Designing a minibinder against a bacterial DUF4125 protein

The target is a bacterial protein of the DUF4125 family, and the sequence used here may represent one domain of it.

Target sequence: MTEAQGRESLLREIIDRELAMFLATPNEGGISACQQRPETFRVMRRMAHEVHDDATLASYLDDLRRAEEEGRNFMLEKYARMDERMPPLTQSPLPEEIADAEAAFLEEAARRFPHAIKRNGSDMFRRYLRCELETLSPATLELYAGEIRRARREGRNLVLERHRWLARLLGKGSLKECEAAAAAAGRLKRE

The site is largely helical, with loops along its edges, and mixes aromatic residues and methionines with charged side chains. The binder has 65 residues and initially engages the site mainly through its first helix.

Starting binder sequence: MKYFNYFILELYPAFGFLLSKEELKKFTSDPSKVNPKFLEAALEAYDAFKSGKGDKILEIVRKYS

In silico complex, binder last:
């Protein structure tokens, strides 16, 4: 098995377990429209994870396995935290610090590609990520924080990298091409 | 369950290619307060975007504006 095949296995195992948690999350009125679209879920989670190194991914997979053994559902916990129906899952400051850094990456990415990458002017994306990060182990949080520091040092932008992955996963070409297409679409709507 | 309205935030990067800042703000400012039918529309718009049907996305957004 090559290193690329090993990374692919990590990503697939992570997303399979996340999907199982997502499908197990209770919904009033039965299965939701998004639970009926597992491939949509897989694409978006794949985009989210592709920027992480193998050490971070392996640590997160261990968190998922431990959660399963403990009867925890990370998707349910994230959503419950969004609604403030649970107290904070951790006392670590890292979920807040990482979410702040990712929000800064989004601001930078939106300046570079203002038509393809937009922020909505609310704190909701930062809050969504913070609530997700609260489900992570201390070990995974430290690895992610280390990735943030390295990206800053190297002049990389993880939000930009995720958007490049999304364009590839959806067959939309380069981010530059997406920017041009989004700019053209915006002009047509104003007409 | 209003939890799944938060899934709109998961879809946000896909919509950024085609929707205006104002349209995105309408859908993502507080997903818990959005009409539950809007999540279905957002998933419909994602399917249209994935298949290259930009005109369909605009139609869906206007319907739920």
């Amino acid at each position: 098995m090559t290193e690329a095949q090993g990374r692919e296995s990590l990503l697939r195992e992570i997303i399979d377990r996340e999907l199982a948690m997502f499908l197990a999350t209770p919904n009033e009125g039965g299965i939701s429209a998004c639970q009926q679209r597992p491939e949509t879920f897989r694409v978006m989670r794949r985009m989210a994870h592709e920027v992480h190194d193998d050490a971070t991914l392996a640590s997160y997979l261990d968190d998922l396995r431990r959660a399963e053994e403990e009867g925890r559902n990370f998707m349910l916990e994230k959503y419950a935290r969004m609604d403030e129906r649970m107290p904070p899952l951790t006392q670590s400051p890292l979920p807040e610090e990482i979410a702040d850094a990712e929000a800064a990456f989004l601001e930078e990415a939106a300046r570079r590609f203002p038509h393809a990458i937009k922020r909505n002017g609310s704190d909701m994306f930062r809050r969504y990520l913070r609530c997700e990060l609260e489900t992570l182990s201390p070990a995974t949080l430290e690895l992610y924080a280390g990735e943030i520091r390295r990206a800053r040092r190297e002049g990389r932008n993880l939000v930009l990298e995720r958007h490049r992955w999304l364009a590839r996963l959806l067959g939309k070409g380069s981010l530059k091409e997406c920017e041009a297409a989004a700019a053209a679409a915006g002009r047509l709507k104003r007409e | 369950m209003k939890y799944f309205n938060y899934f709109i935030l998961e879809l946000y990067p896909a919509f950024g290619f085609l929707l205006s800042k104002e349209e995105l703000k309408k859908f993502t400012s507080d997903p818990s307060k959005v009409n539950p039918k809007f999540l279905e529309a957002a998933l419909e718009a994602y399917d249209a975007f994935k298949s290259g049907k930009g005109d369909k996305i605009l139609e869906i957004v206007r319907k739920y504006s």

All structures and binding changes described here are computational predictions rather than experimental observations. Every mutation is in the binder, and each mutant is compared with the parent, meaning the best design up to that point.

Mutant 1. F4H replaces a first-helix phenylalanine that lies against target residues including F22, T25, N27 and Y79. The model expects binding to hold, and the parent is unchanged. Histidine touches only the target's N27 and S32, but it hydrogen-bonds to N27, which may offset the lost packing.

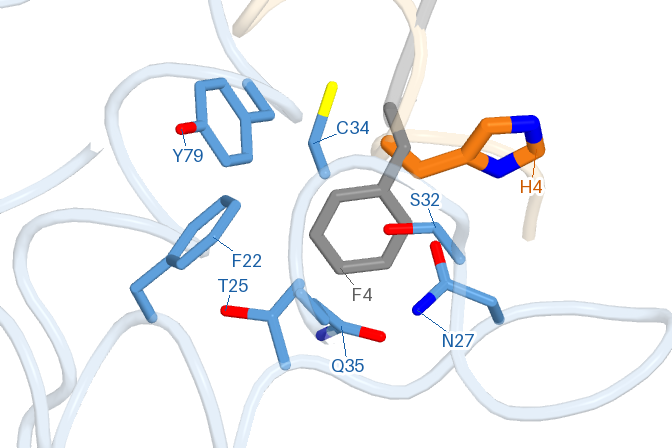
F4H near target F22, N27 and Y79, with the old side chain gray, the new one orange and target residues blue. Each close-up shows one of several predicted models, with close polar atoms joined by dashes; a bond that most other predictions lack is treated as absent in the text.

Mutant 2. Y6N changes a first-helix tyrosine that rests on target Y79, M82 and D83 and hydrogen-bonds to D83. This mutant is expected to bind far more weakly than the parent, so Y6 stays. The model cannot place the binder reliably. Asparagine can form hydrogen bonds, but it probably lacks the reach and broad surface that the ring supplies.

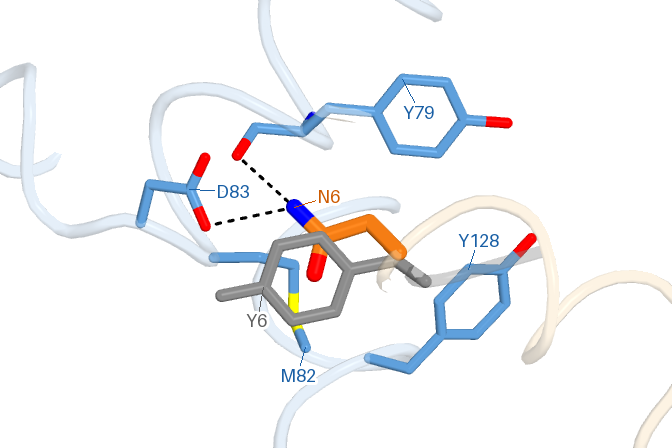
Y6N with target Y79, M82, D83 and Y128.

Mutant 3. E10D shortens a first-helix glutamate that forms salt bridges with target R45 and K78 and a hydrogen bond with Y128. Owing to this mutation, the modelled complex strengthens greatly, and D10 is carried forward. Aspartate keeps the links to R45 and Y128, but loses K78 and sits near the target's similarly charged E132. These contacts do not explain the gain, though a shorter side chain may give up less freedom on binding.

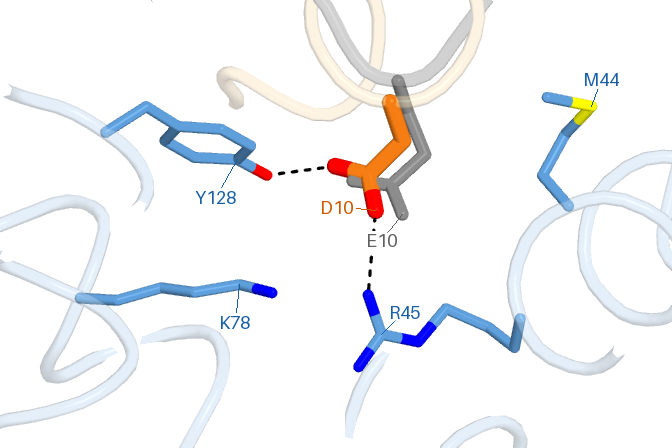
E10D with target M44, R45, K78 and Y128.

Mutant 4. F4I replaces a ring that, in the new parent, only grazes target E28, Y79 and D83. Under this mutation, predicted affinity moves downward, and F4 remains. Isoleucine reaches target F22, T25, N27, S32 and Q35, while binder K2 loses its contacts with target P26, N27 and E28. Rearranging the binder's N-terminus may cost more than the added packing returns.

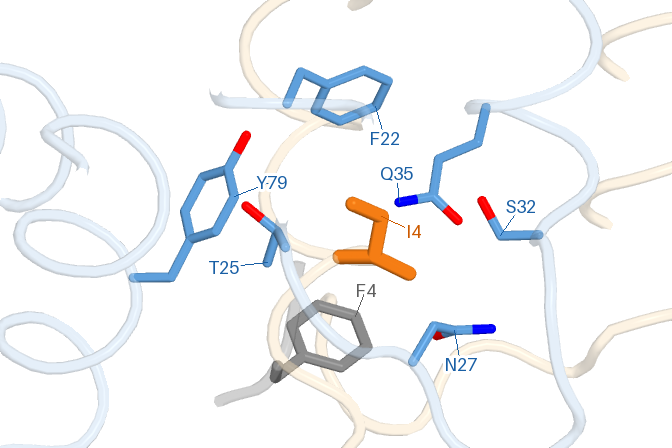
F4I near target F22, N27 and Q35, with the old binder laid onto the new pose.

Mutant 5. G16W puts tryptophan in place of a first-helix glycine whose backbone hydrogen-bonds to target K118. The model expects binding to fall sharply, so glycine is kept. No dependable bound arrangement emerges. There may be no room for a large ring here, or the backbone may need glycine's conformational freedom.

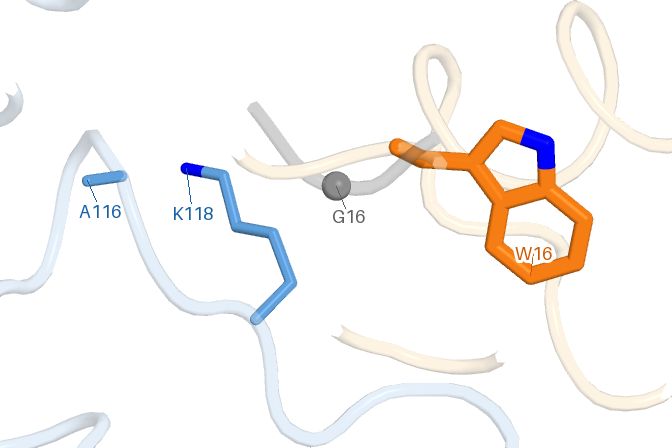
G16W with target A116 and K118.

Mutant 6. F49Y adds a hydroxyl to a third-helix ring that lies against target L170 and K172, with a backbone hydrogen bond to K172. The mutant is predicted to bind more strongly than the parent, and it takes the parent's place. Tyrosine preserves those contacts, and binder Y12 gains a hydrogen bond to target N120. The benefit may be indirect, since the added hydroxyl has no evident target partner.

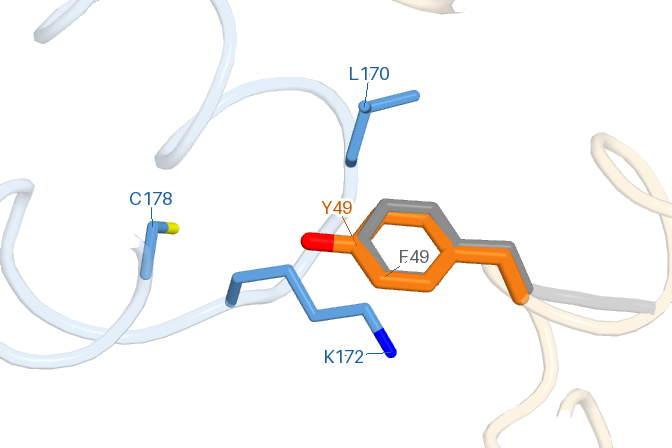
F49Y with target L170, K172 and C178.

Mutant 7. V34L enlarges a second-helix valine that has no persistent contact with the target. With this change the complex is predicted to weaken, and V34 stays. Leucine also makes no lasting contact, and the recently gained bond between binder Y12 and target N120 disappears. Altered packing within the binder may be passed on to the interface.

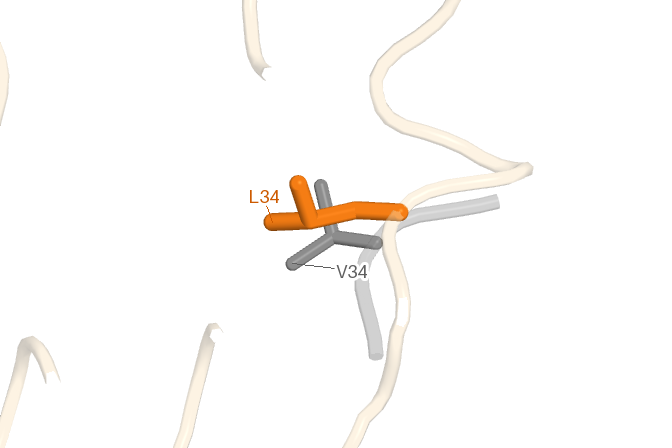
V34L, with no target residue close enough to be drawn.

Mutant 8. Y12F removes the hydroxyl from a first-helix tyrosine that touches target F125 and hydrogen-bonds to both the backbone and side chain of N120. Computed affinity scarcely moves, and the parent stands. Phenylalanine only brushes target N120 and G121, but the binder shifts and gains backbone hydrogen bonds to target R85 and D83. These may compensate for the bonds lost.

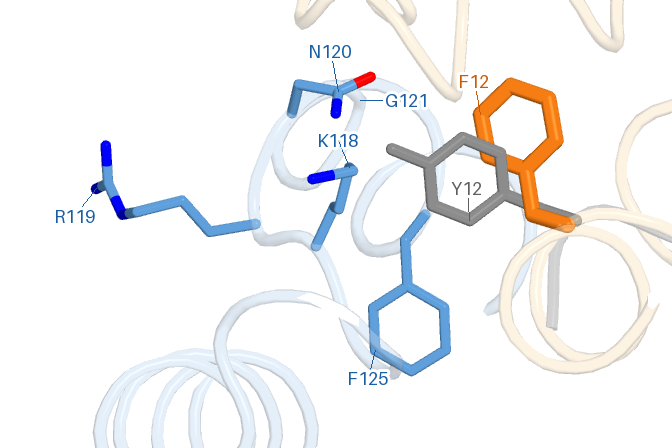
Y12F with target N120, G121 and F125.

Mutant 9. Y12W gives the same position a larger ring, replacing the tyrosine held by target N120 and F125. The model expects binding to fall, so Y12 remains. Tryptophan keeps the bond to the N120 backbone and contacts target L106, G121, S122 and F125, but loses the bond to the N120 side chain. Since phenylalanine is tolerated with neither bond, bulk is the likelier problem.

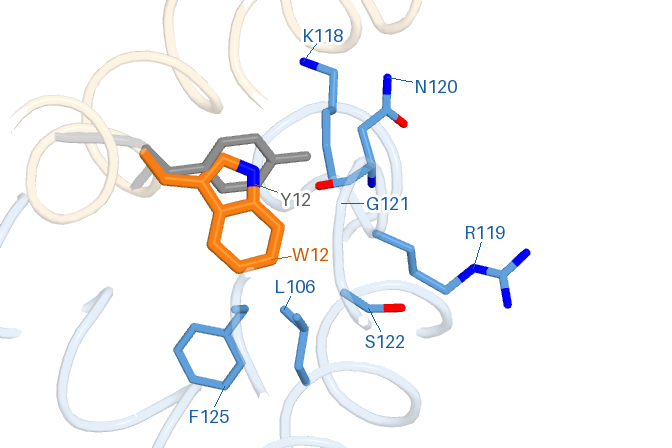
Y12W with target L106, N120, S122 and F125.

Mutant 10. N5Y replaces a first-helix asparagine that hydrogen-bonds to target N27 and Y79. Binding is expected to be on par with the parent, which is retained. Tyrosine finds no stable partner, but the binder repositions and its D10 forms a salt bridge with target K78. Gains elsewhere again seem to balance a local loss.

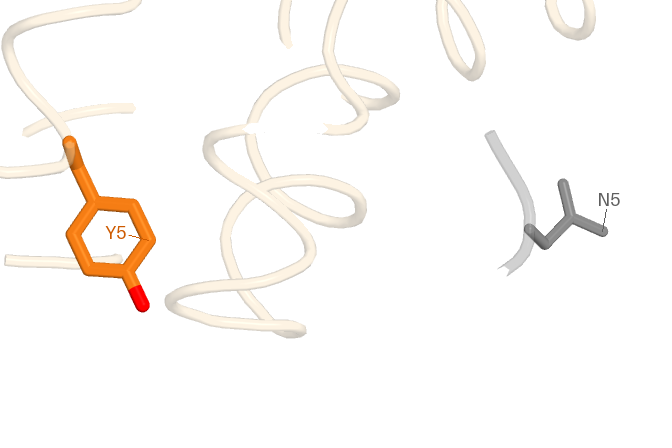
N5Y, with the old binder laid onto the new pose and no target residue near enough to draw.

Mutant 11. L9R introduces a positive charge where a first-helix leucine nestles against target M124, F125 and Y128. Owing to this mutation, the modelled complex weakens severely, and leucine stays. The binder's placement becomes uncertain. A likely reason is that arginine must shed water to enter this largely nonpolar patch and gets little in return.

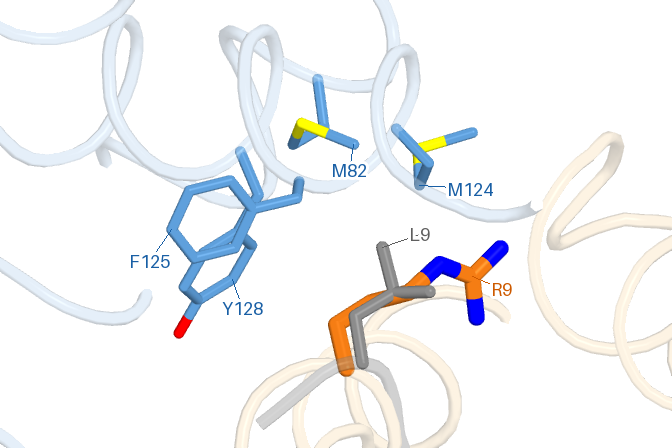
L9R with target M82, M124, F125 and Y128.

Mutant 12. A14I enlarges a first-helix alanine that touches target M44. Predicted affinity moves steeply downward, so A14 is kept. Isoleucine contacts both M44 and target L166, but binder L11 loses M44 and binder Y12 loses its hydrogen bonds to target N120. The branched side chain appears to crowd its neighbours out of position.

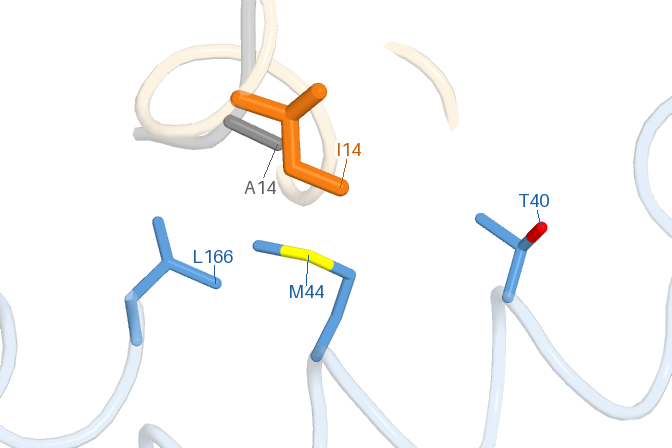
A14I with target T40, M44 and L166.

Mutant 13. T28W replaces a second-helix threonine lying against target G121 and F125. The model expects a large fall in binding, and the parent stands. Tryptophan meets target N120 and M124 instead, while hydrogen bonds from binder N5 to target Y79 and from binder Y12 to target N120 are lost. Accommodating the ring probably disturbs the first helix's fit.

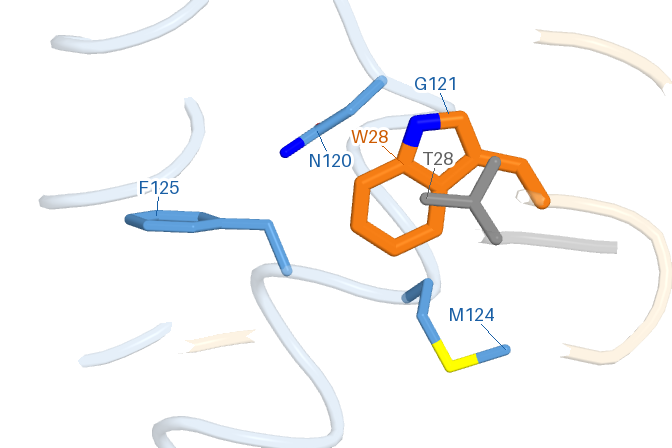
T28W with target N120, G121, M124 and F125.

Mutant 14. D47W replaces a third-helix aspartate that forms a salt bridge with target R37. This mutant is expected to bind much more weakly than the parent, so D47 remains. Tryptophan touches target R37 and E39 and hydrogen-bonds to T40. That apparently cannot repay the loss of the charge pair and of binder Y12's bonds to target N120.

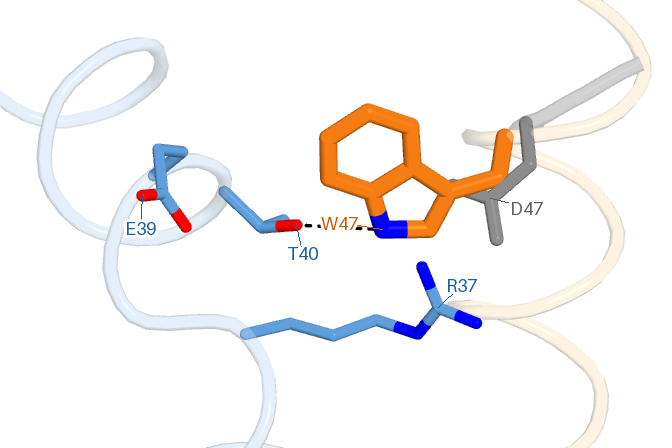
D47W with target R37, E39 and T40.

Mutant 15. F17W expands a first-helix ring surrounded by target A116, H163, L166, A167, L170, L175 and C178. With this mutation the complex is predicted to weaken greatly, and F17 stays. Tryptophan retains only A116 from that group and lies instead by target A182 and A185. The mostly hydrophobic pocket seems to fit a phenyl ring but not the larger indole.

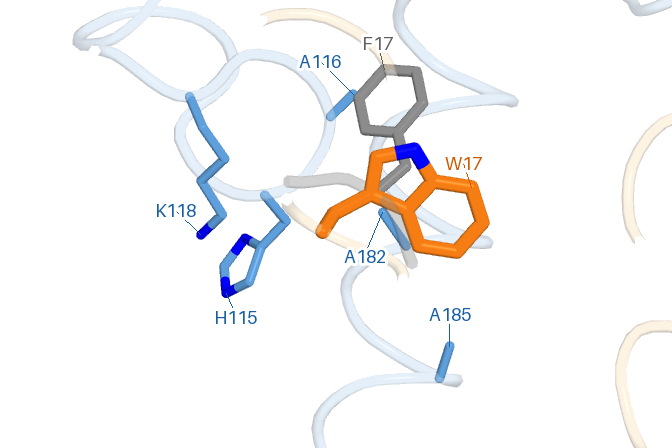
F17W near target A116, A182 and A185, with the old binder laid onto the new pose.

Mutant 16. G52D adds an acidic side chain to a loop glycine in faint contact with target K172. Computed affinity moves downward, and glycine is retained. Aspartate does form a salt bridge with K172, but binder Y12 loses its bond to the target N120 backbone. Charge pairs exposed to water often contribute little, and this one may not cover the cost of constraining the loop.

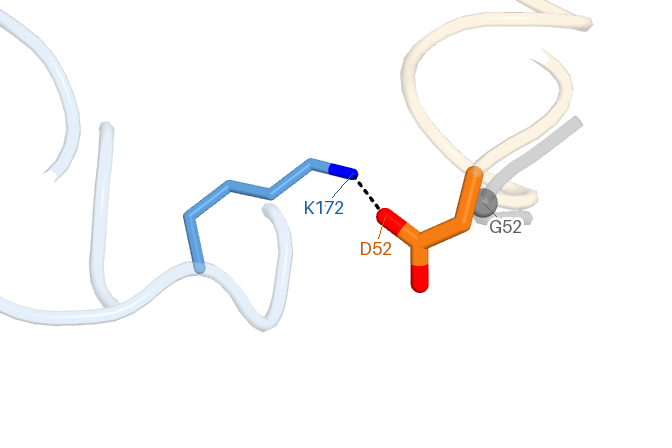
G52D with target K172.

Mutant 17. L9Q substitutes a neutral, polar side chain for the leucine resting on target M124, F125 and Y128. The model expects binding to fall a long way, so L9 stays. Glutamine still touches M124 and Y128 but loses F125. Together with L9R, this suggests that the position needs a hydrophobic side chain, and that avoiding charge is not enough.

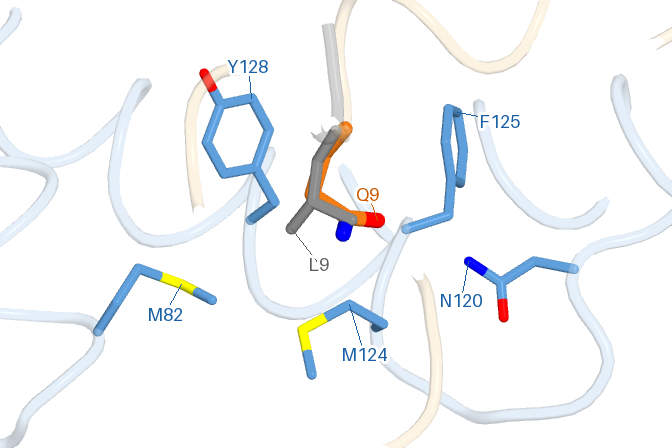
L9Q with target M124, F125 and Y128.

Mutant 18. P31I replaces a second-helix proline that touches target M124. The mutant is predicted to bind more strongly than the parent, and I31 is carried forward. The binder shifts so that I31 meets target T40, as do its F7, F27 and D30. Binder Y49 now lies by target K118, and the fourth helix engages target N120, M124 and M82. Removing proline's backbone restriction may permit this arrangement, so the gain probably reflects more than one new contact.

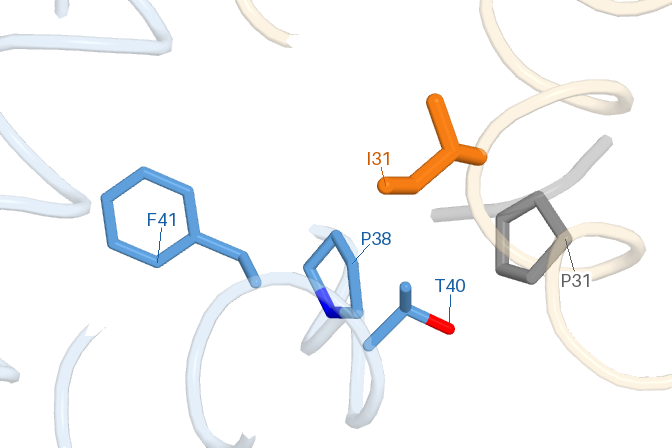
P31I near target P38, T40 and F41, with the old binder laid onto the new pose.

The best design overall combines E10D, F49Y and P31I. It is predicted to bind far better than the starting design, and its interface is modelled with confidence.

Final binder sequence: MKYFNYFILDLYPAFGFLLSKEELKKFTSDISKVNPKFLEAALEAYDAYKSGKGDKILEIVRKYS

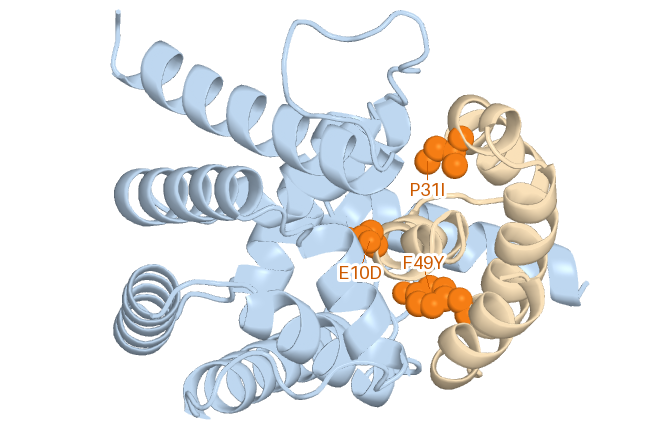
The final complex, with the target pale blue, the binder pale orange and side chains that differ from the start as orange spheres.

For this target, the predictions favor an interface carried by the binder's first helix. They prefer tyrosine at position 6 against target Y79 and D83, and a hydrophobic leucine at 9 against target M124 and Y128. Position 10 does best with a short acid, which in the final model pairs with target R45 and K78. Phenylalanine at 17 suits the pocket around target L166, L170 and L175, while small residues are preferred at binder positions 14 and 16. Positions 4, 5 and 12 are more forgiving, although isoleucine at 4 and tryptophan at 12 lower predicted affinity.

Elsewhere in the binder, the predictions favor isoleucine at 31 and tyrosine at 49. They also favor keeping T28, V34, D47 and G52, though all these preferences except that at 31 come from comparisons made before the final shift in pose. They argue against polar side chains at 9 and against bulk added where the fit is already close: tryptophan lowers predicted binding at every position tried. New contacts appear worthwhile only when they outweigh what the rest of the interface gives up to make room for them.